Changing a minibinder against a putative Rhodocyclales sensor histidine kinase

The binder covered a mostly helical surface of a putative two-component sensor histidine kinase from Rhodocyclales, possibly a single domain of that protein. Aspartates lay toward one side of the patch, alanines in the middle, and leucines and an isoleucine beside a short loop. The 67-residue binder met this surface with strands and a loop. All structures and binding outcomes here were predicted from modelled complexes rather than measured.

Target sequence: MRILVIDDDVDGADALAALLTQSGHDVEVAYEGSQALGLSFAAEAAIVDLTMPAMDGFEVARRLRQAYGASLRLIAFSGHDDDVTKRRVKVDFDGYLRKPASLADIYKALQR

Starting binder: MRLRIKLLASYDNGDPERLVRVVRVRSGDRVSFLVFVSSKDDDEEEVLEKAKELLKRRYGDAEVEVE

Predicted starting complex, target first:
Amino acid sequence: MRILVIDDDVDGADALAALLTQSGHDVEVAYEGSQALGLSFAAEAAIVDLTMPAMDGFEVARRLRQAYGASLRLIAFSGHDDDVTKRRVKVDFDGYLRKPASLADIYKALQR
Amino acid sequence: MRLRIKLLASYDNGDPERLVRVVRVRSGDRVSFLVFVSSKDDDEEEVLEKAKELLKRRYGDAEVEVE
């Protein structure tokens, strides 16, 4: 599967990308939203970190949806799980991962 | 050969006693990653020593240092 990881935490993004690559996926990393939106990568899924202080992960997700349409599976990756955040996630995303995520949770979120 | 390593992340994989470790391995300008399981009780130093052992077994005559 072609997966885009969007997270401004370089070490965390690289670790997740390495893990997914070892699982047989083709992975690109973007450390900021403009980088993600500028890539010529035909992503089938995107994991978008919502806890990035300098970047609105919801805006990034909406722009990715505009570019890819329904073919892209958008997964929110968040340390916040309050009801407001969960409701906003349901509007813009197809899936949700709570930080910290287990491998089982990551694999389950990529399926569907 | 000279390798430099850094522990980037650890993941819960459903095993109550172990974590999946992701270690970045740098050789000059080349970057690769080592993914392995170890005890949840390992501190970072213990994880990196295990990573060094795996790399020395794989590459034999490697000098491995922590970033």

Each trial changed the current lead, initially the starting binder, and was compared with it.

1. K6H, L8N and F33I came first. The binder's Lys6 had formed a salt bridge with target Asp11, its Leu8 had rested on target Asp11, Asp14 and Ala15, and its Phe33 on target Asp14 and Ala18. The set was predicted to impair binding severely and was dropped. No reliable pose emerged, but weakening a charge pair while removing nonpolar surface plausibly cost too much.

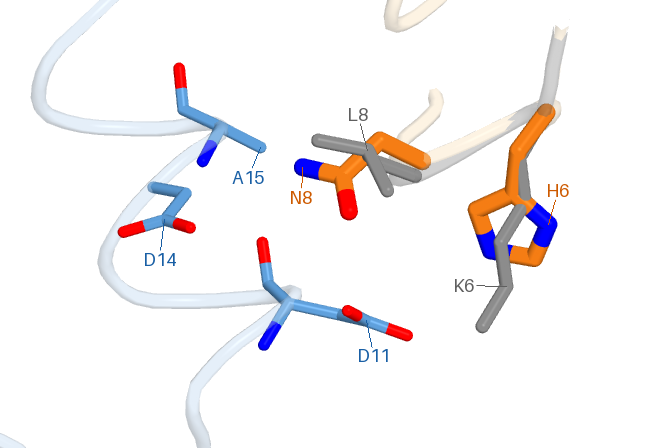
L8N and K6H laid onto the earlier pose near target Asp11, Asp14 and Ala15, with old side chains gray, new ones orange and target residues blue. These views use one predicted model apiece and draw its polar contacts as dashes; a bond that most other predictions lack is treated as absent in the text.

2. Next were L8W, Y11I and V35N. Beside Leu8, the binder's Tyr11 had hydrogen-bonded to the backbone of target Leu16 and nestled against target Leu19, Leu103 and Ile106, while its Val35 had touched target Gln22. The modelled interface deteriorated sharply, with no dependable placement. Isoleucine lacks tyrosine's hydroxyl and reach, and tryptophan may have crowded the helix.

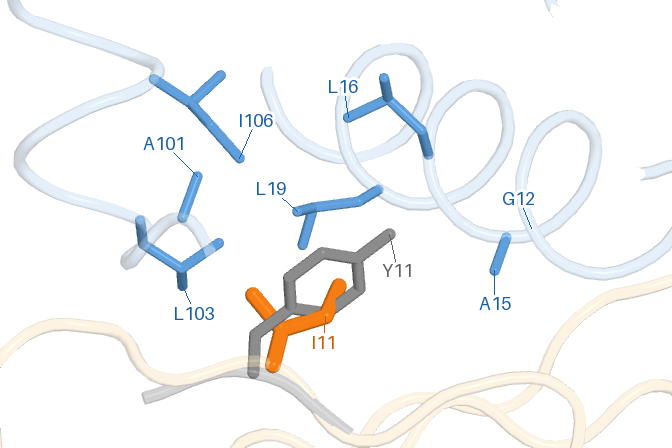
Y11I on the earlier pose, near target Leu16, Leu19, Leu103 and Ile106.

3. K6R, L8K and F33W replaced the binder residues facing target Asp11, Asp14, Ala15 and Ala18. They were expected to hurt badly, and the binder's position became uncertain. Extra positive charge near aspartates looks attractive, but it may not have compensated for losing leucine's fit or accommodating a larger ring.

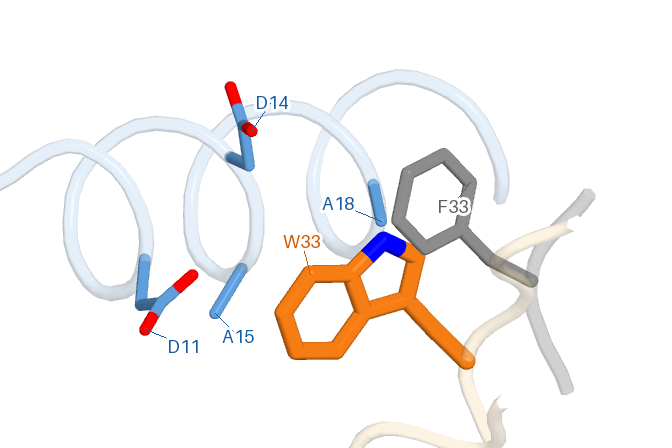
F33W with target Asp11, Asp14, Ala15 and Ala18.

4. This trial combined N13Y, F33V and V35S. The binder's loop residue Asn13 had touched target Leu103, and its Phe33 and Val35 had covered target Asp14, Ala18 and Gln22. Predicted binding fell steeply, without a trustworthy pose. Shrinking both strand residues may have left that stretch of helix poorly covered.

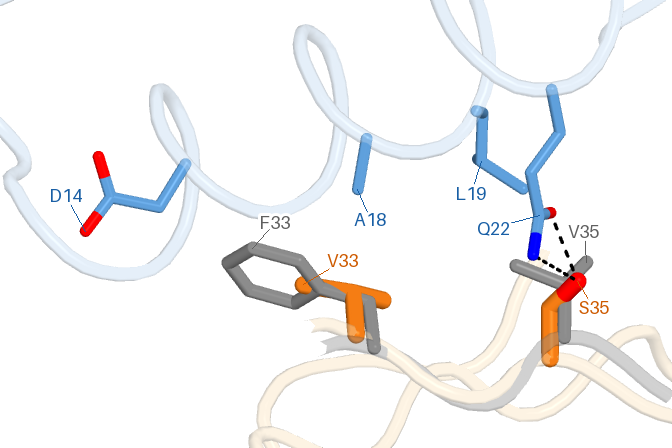
F33V and V35S with target Asp14, Ala18, Leu19 and Gln22.

5. K6H, Y11F and V22F altered the binder's lysine salt bridge, its hydrogen-bonding tyrosine, and Val22, which had sat on target Ala15. The modelled interface deteriorated greatly and the docking was unresolved. Phenylalanine kept the ring at position 11 but lost the hydroxyl, a possible cause that could not be separated from the other changes.

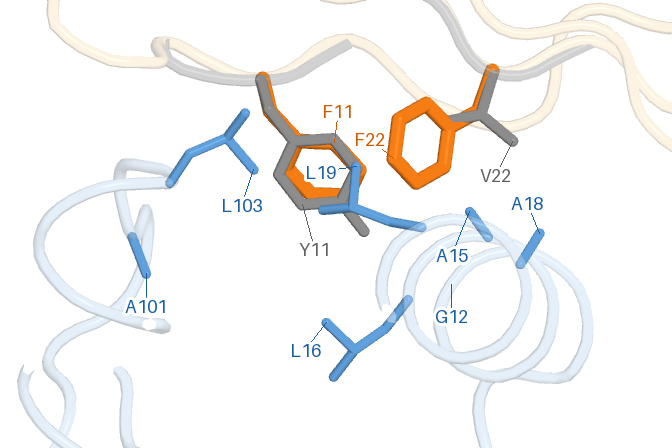
Y11F and V22F on the earlier pose, near target Ala15, Leu16, Leu19 and Leu103.

6. L8R, V22A and F33Y involved the binder side chains lying over target Asp11, Asp14, Ala15 and Ala18. Together they were predicted to impair binding, and no convincing pose was found. Arginine and the shorter alanine may have spoiled the nonpolar cover over target Ala15.

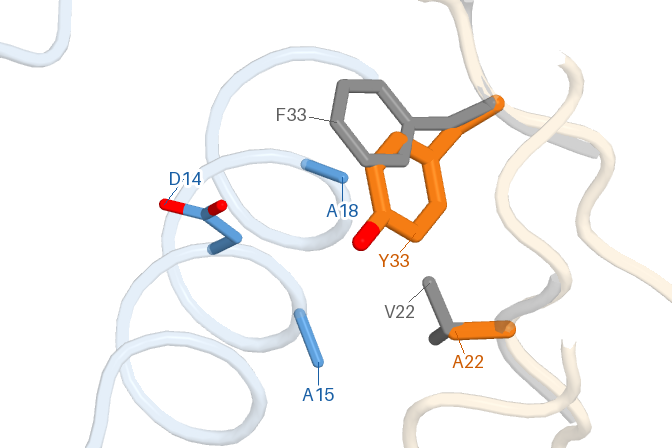
F33Y and V22A on the earlier pose, near target Asp14, Ala15 and Ala18.

7. F33M alone exchanged the binder ring on target Asp14 and Ala18 for a flexible chain. This was expected to hurt substantially, and the complex could not be modelled with confidence. Methionine is also hydrophobic, so the result suggested that the position needed a ring's flat, rigid shape.

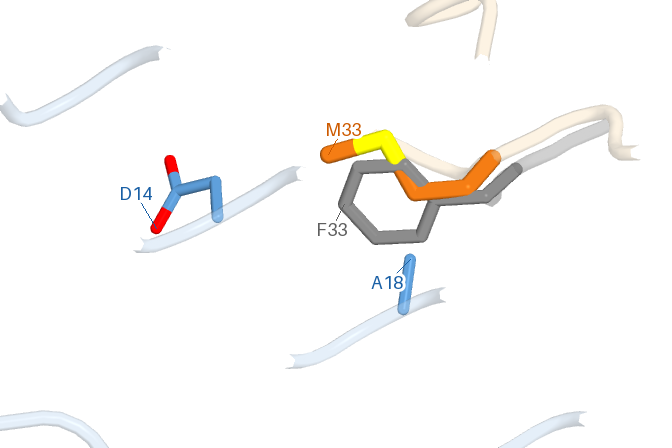
F33M with target Asp14 and Ala18.

8. K6G, L8N and Y11Q replaced binder residues that had reached from target Asp11 across Ala15 to the leucine cluster. A large loss of binding was predicted, with no settled pose. Glycine cannot form the salt bridge, and the amides probably made poor partners for nonpolar surface. The starting binder remained the current lead.

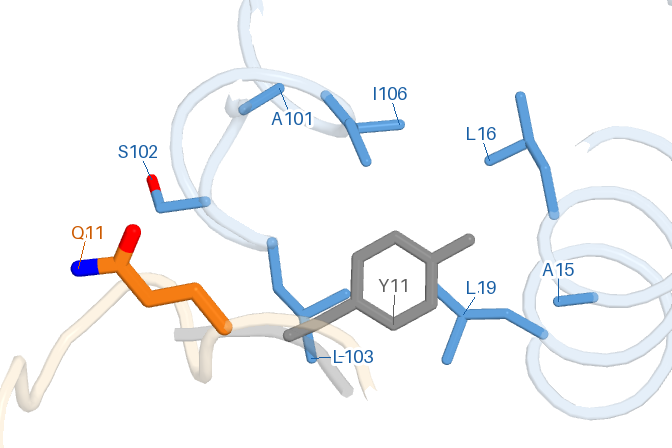
Y11Q on the earlier pose, near target Leu16, Leu19, Leu103 and Ile106.

9. F33Y, now on its own, added a hydroxyl to the binder ring that had contacted target Asp14 and Ala18. The modelled interface improved, and this became the current lead. Tyr33 still lay on target Ala18 but no longer on Asp14. No new hydrogen bond explained the gain, though a ring with a polar tip may have suited this partly polar edge. The loss in trial 6 therefore probably came from L8R, V22A or both.

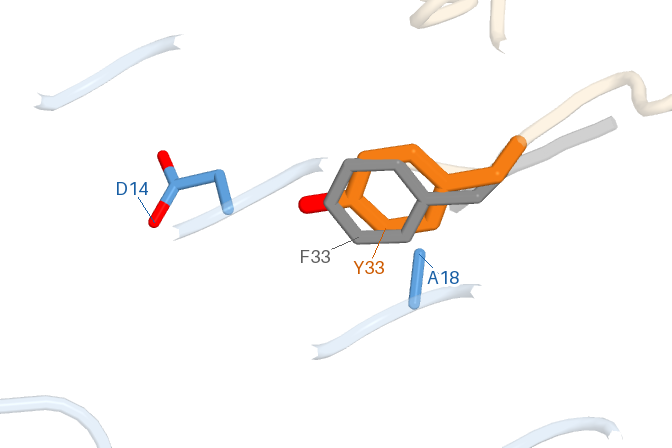
F33Y with target Asp14 and Ala18.

10. E17D and D43N lay in binder loops and E44V in its helix, all at sites without lasting target contact. The combination was expected to help and was carried forward. The new residues also stayed clear of the target, so contacts did not explain the result. Reduced negative charge or an effect on the fold could have contributed.

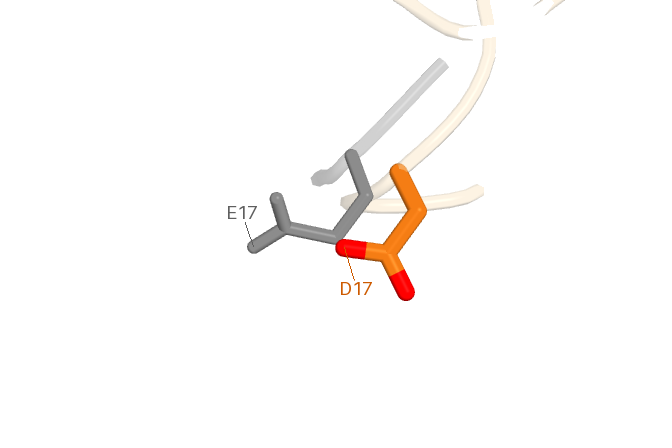
E17D, with no target residue close enough to draw.

11. R18L and R21Y, on the binder's second strand, were paired with R57E in its helix. None of these arginines had steadily touched the target. Predicted binding was essentially unchanged, so the current lead stayed. The replacements made no lasting contact either, consistent with tolerant sites outside the interface.

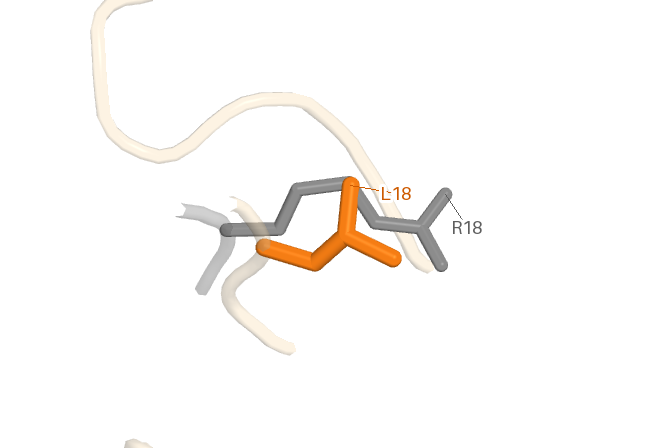
R18L, with no target residue near enough to show.

12. Y11L, D12M and V22A followed. The binder's Tyr11 had occupied the leucine cluster, and its Asp12 had touched target Ser102 and shared a backbone hydrogen bond with target Leu103. Its Val22 by then lay on target Ala15 and Leu19. The changes were predicted to impair binding heavily, leaving the pose in doubt. Leucine, though hydrophobic, could not supply tyrosine's side-chain hydrogen bond, and methionine may have disturbed the loop.

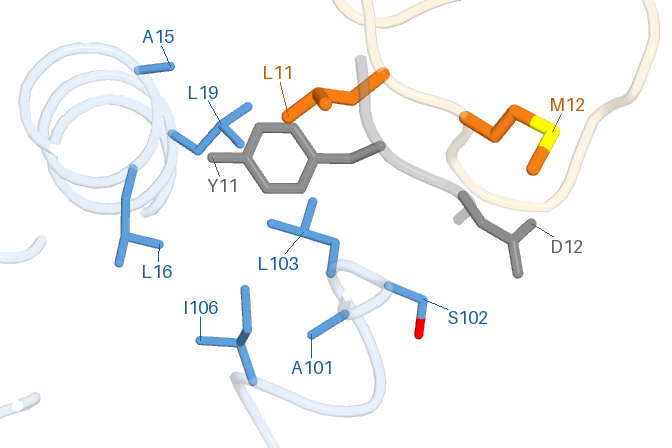
Y11L and D12M with target Leu16, Leu19, Ser102 and Leu103.

13. L8M, Y11R and V35I changed the binder's contacts with target Ala15 and its neighboring aspartates, the leucine cluster, and Gln22. The modelled interface deteriorated markedly and gave no credible pose. Arginine among nonpolar side chains was the likeliest problem, although the milder changes were not tested alone.

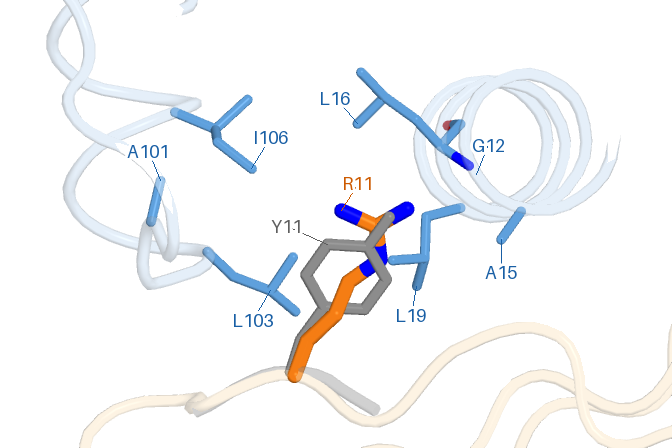
Y11R on the earlier pose, near target Leu16, Leu19, Leu103 and Ile106.

14. N13F was tried with R57E and V66P. Of the old binder residues, only Asn13 had steadily touched the target, at Leu103. This set was predicted to improve binding and became the current lead. Phe13 also leaned on target Leu103, while the other sites stayed out of contact. A nonpolar ring plausibly suited leucine better than an amide did, but the gain could not be assigned to it alone.

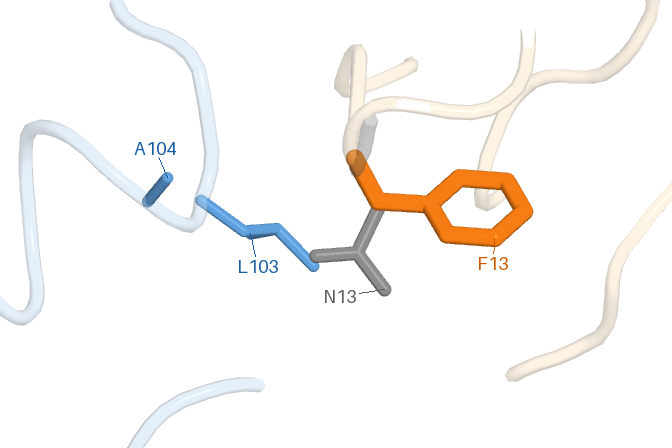
N13F with target Leu103 and Ala104.

15. V37K, on the binder's third strand, joined E46Q and E53R in its helix, all positions without steady target contact. They were expected to make little difference and were not kept. The new side chains remained off the interface, suggesting that more positive overall charge was not enough to help.

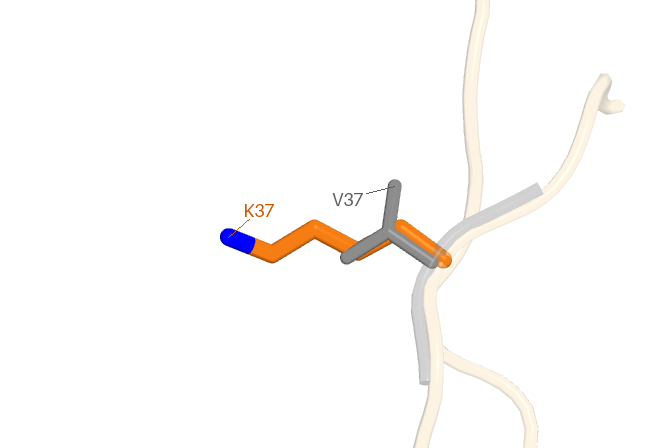
V37K, with no target residue within drawing range.

16. L8F, Y11A and Y33F replaced the binder's leucine over target Ala15, its tyrosine in the leucine cluster, and its tyrosine on target Ala18. Predicted binding dropped drastically, with no firm pose. Phe33 had supported a pose earlier, so suspicion fell on the hollow left by alanine or the added bulk at position 8.

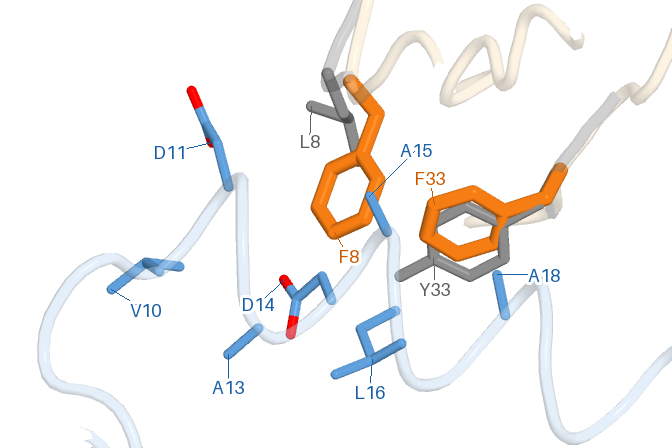
Y33F and L8F on the earlier pose, near target Asp11, Asp14, Ala15 and Ala18.

17. K56L changed a binder helix residue that had made no sustained target contact. The modelled interface held about level, and the current lead was retained. Leu56 did not engage the target either, so its hydrophobic surface presumably had nothing there to bind.

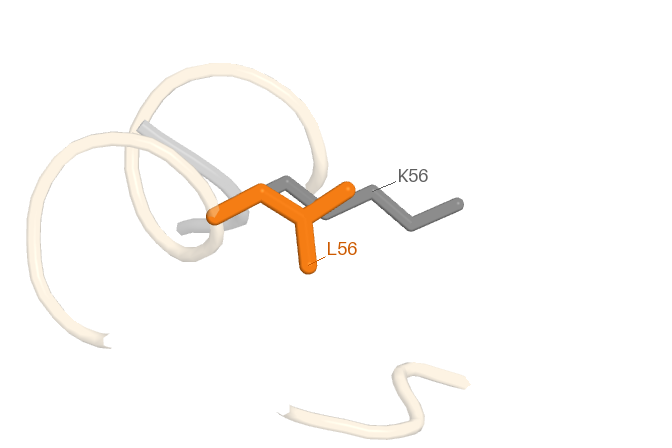
K56L, with no target residue close enough to appear.

18. L8P put proline in the binder's first strand, where leucine had covered target Asp11, Asp14 and Ala15. It was expected to hurt severely, and no reliable complex emerged. Proline is shorter and lacks a backbone NH, so it may have disrupted both the contact and the strand.

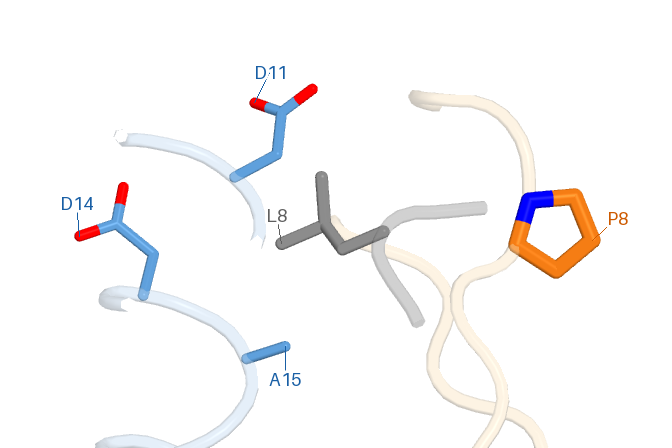
L8P on the earlier pose, near target Asp11, Asp14 and Ala15.

19. D12E, V20A and R24H altered the binder's Asp12, against target Ser102 and Leu103, its Val20, also on Leu103, and its Arg24, salt-bridged to target Asp11. They were predicted to impair binding greatly, and the placement was uncertain. Shorter, mostly neutral histidine probably lost the salt bridge, while alanine offered Leu103 less cover.

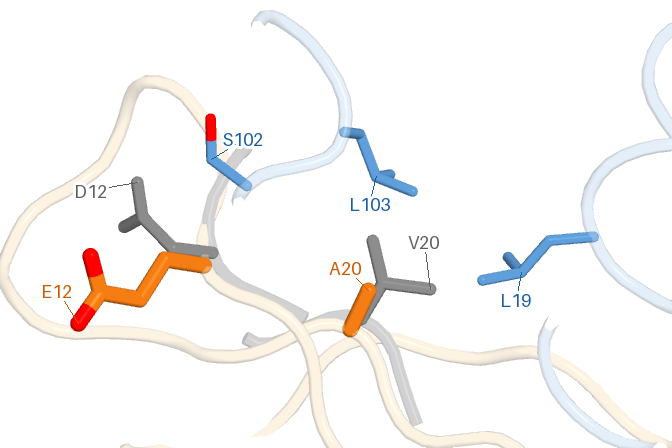
D12E and V20A with target Leu19, Ser102 and Leu103.

The best design came from trial 14 and carried N13F, E17D, F33Y, D43N, E44V, R57E and V66P. Its interface was confidently modelled, and it was predicted to bind far better than the starting binder.

Final binder: MRLRIKLLASYDFGDPDRLVRVVRVRSGDRVSYLVFVSSKDDNVEEVLEKAKELLKERYGDAEVEPE

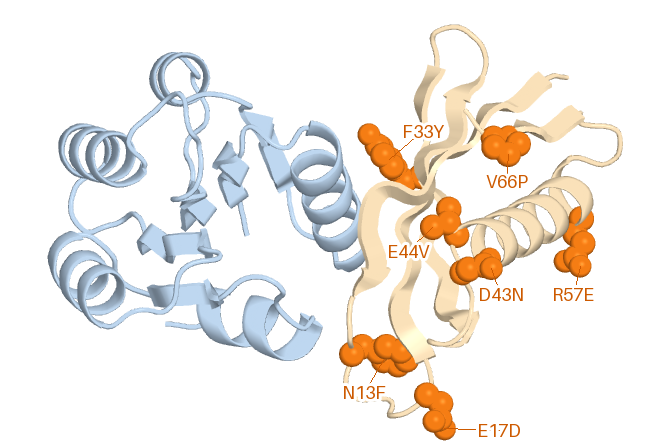
The final complex, with the target pale blue, the binder pale orange and side chains that differ from the start as orange spheres.

The predictions favored keeping the binder's Tyr11, with its ring among target Leu19, Leu103 and Ile106 and its hydrogen bond to the backbone of target Leu16. They also favored positive Lys6 and Arg24 facing target Asp11, medium-sized nonpolar Leu8 and Val22 over target Ala15, and Val35 against target Gln22. Around target Leu103, the preferred binder had Asp12 making a backbone hydrogen bond, with nonpolar Val20 and Phe13 alongside. Most of this evidence came from combined changes, so the individual requirements remained uncertain.

The clearest preference was at binder position 33, over target Ala18, where tyrosine was predicted to beat phenylalanine and methionine fared far worse. The models argued against proline at position 8, and disfavored every combination that replaced Leu8 or Tyr11, shrank the contacting valines or weakened the salt bridges.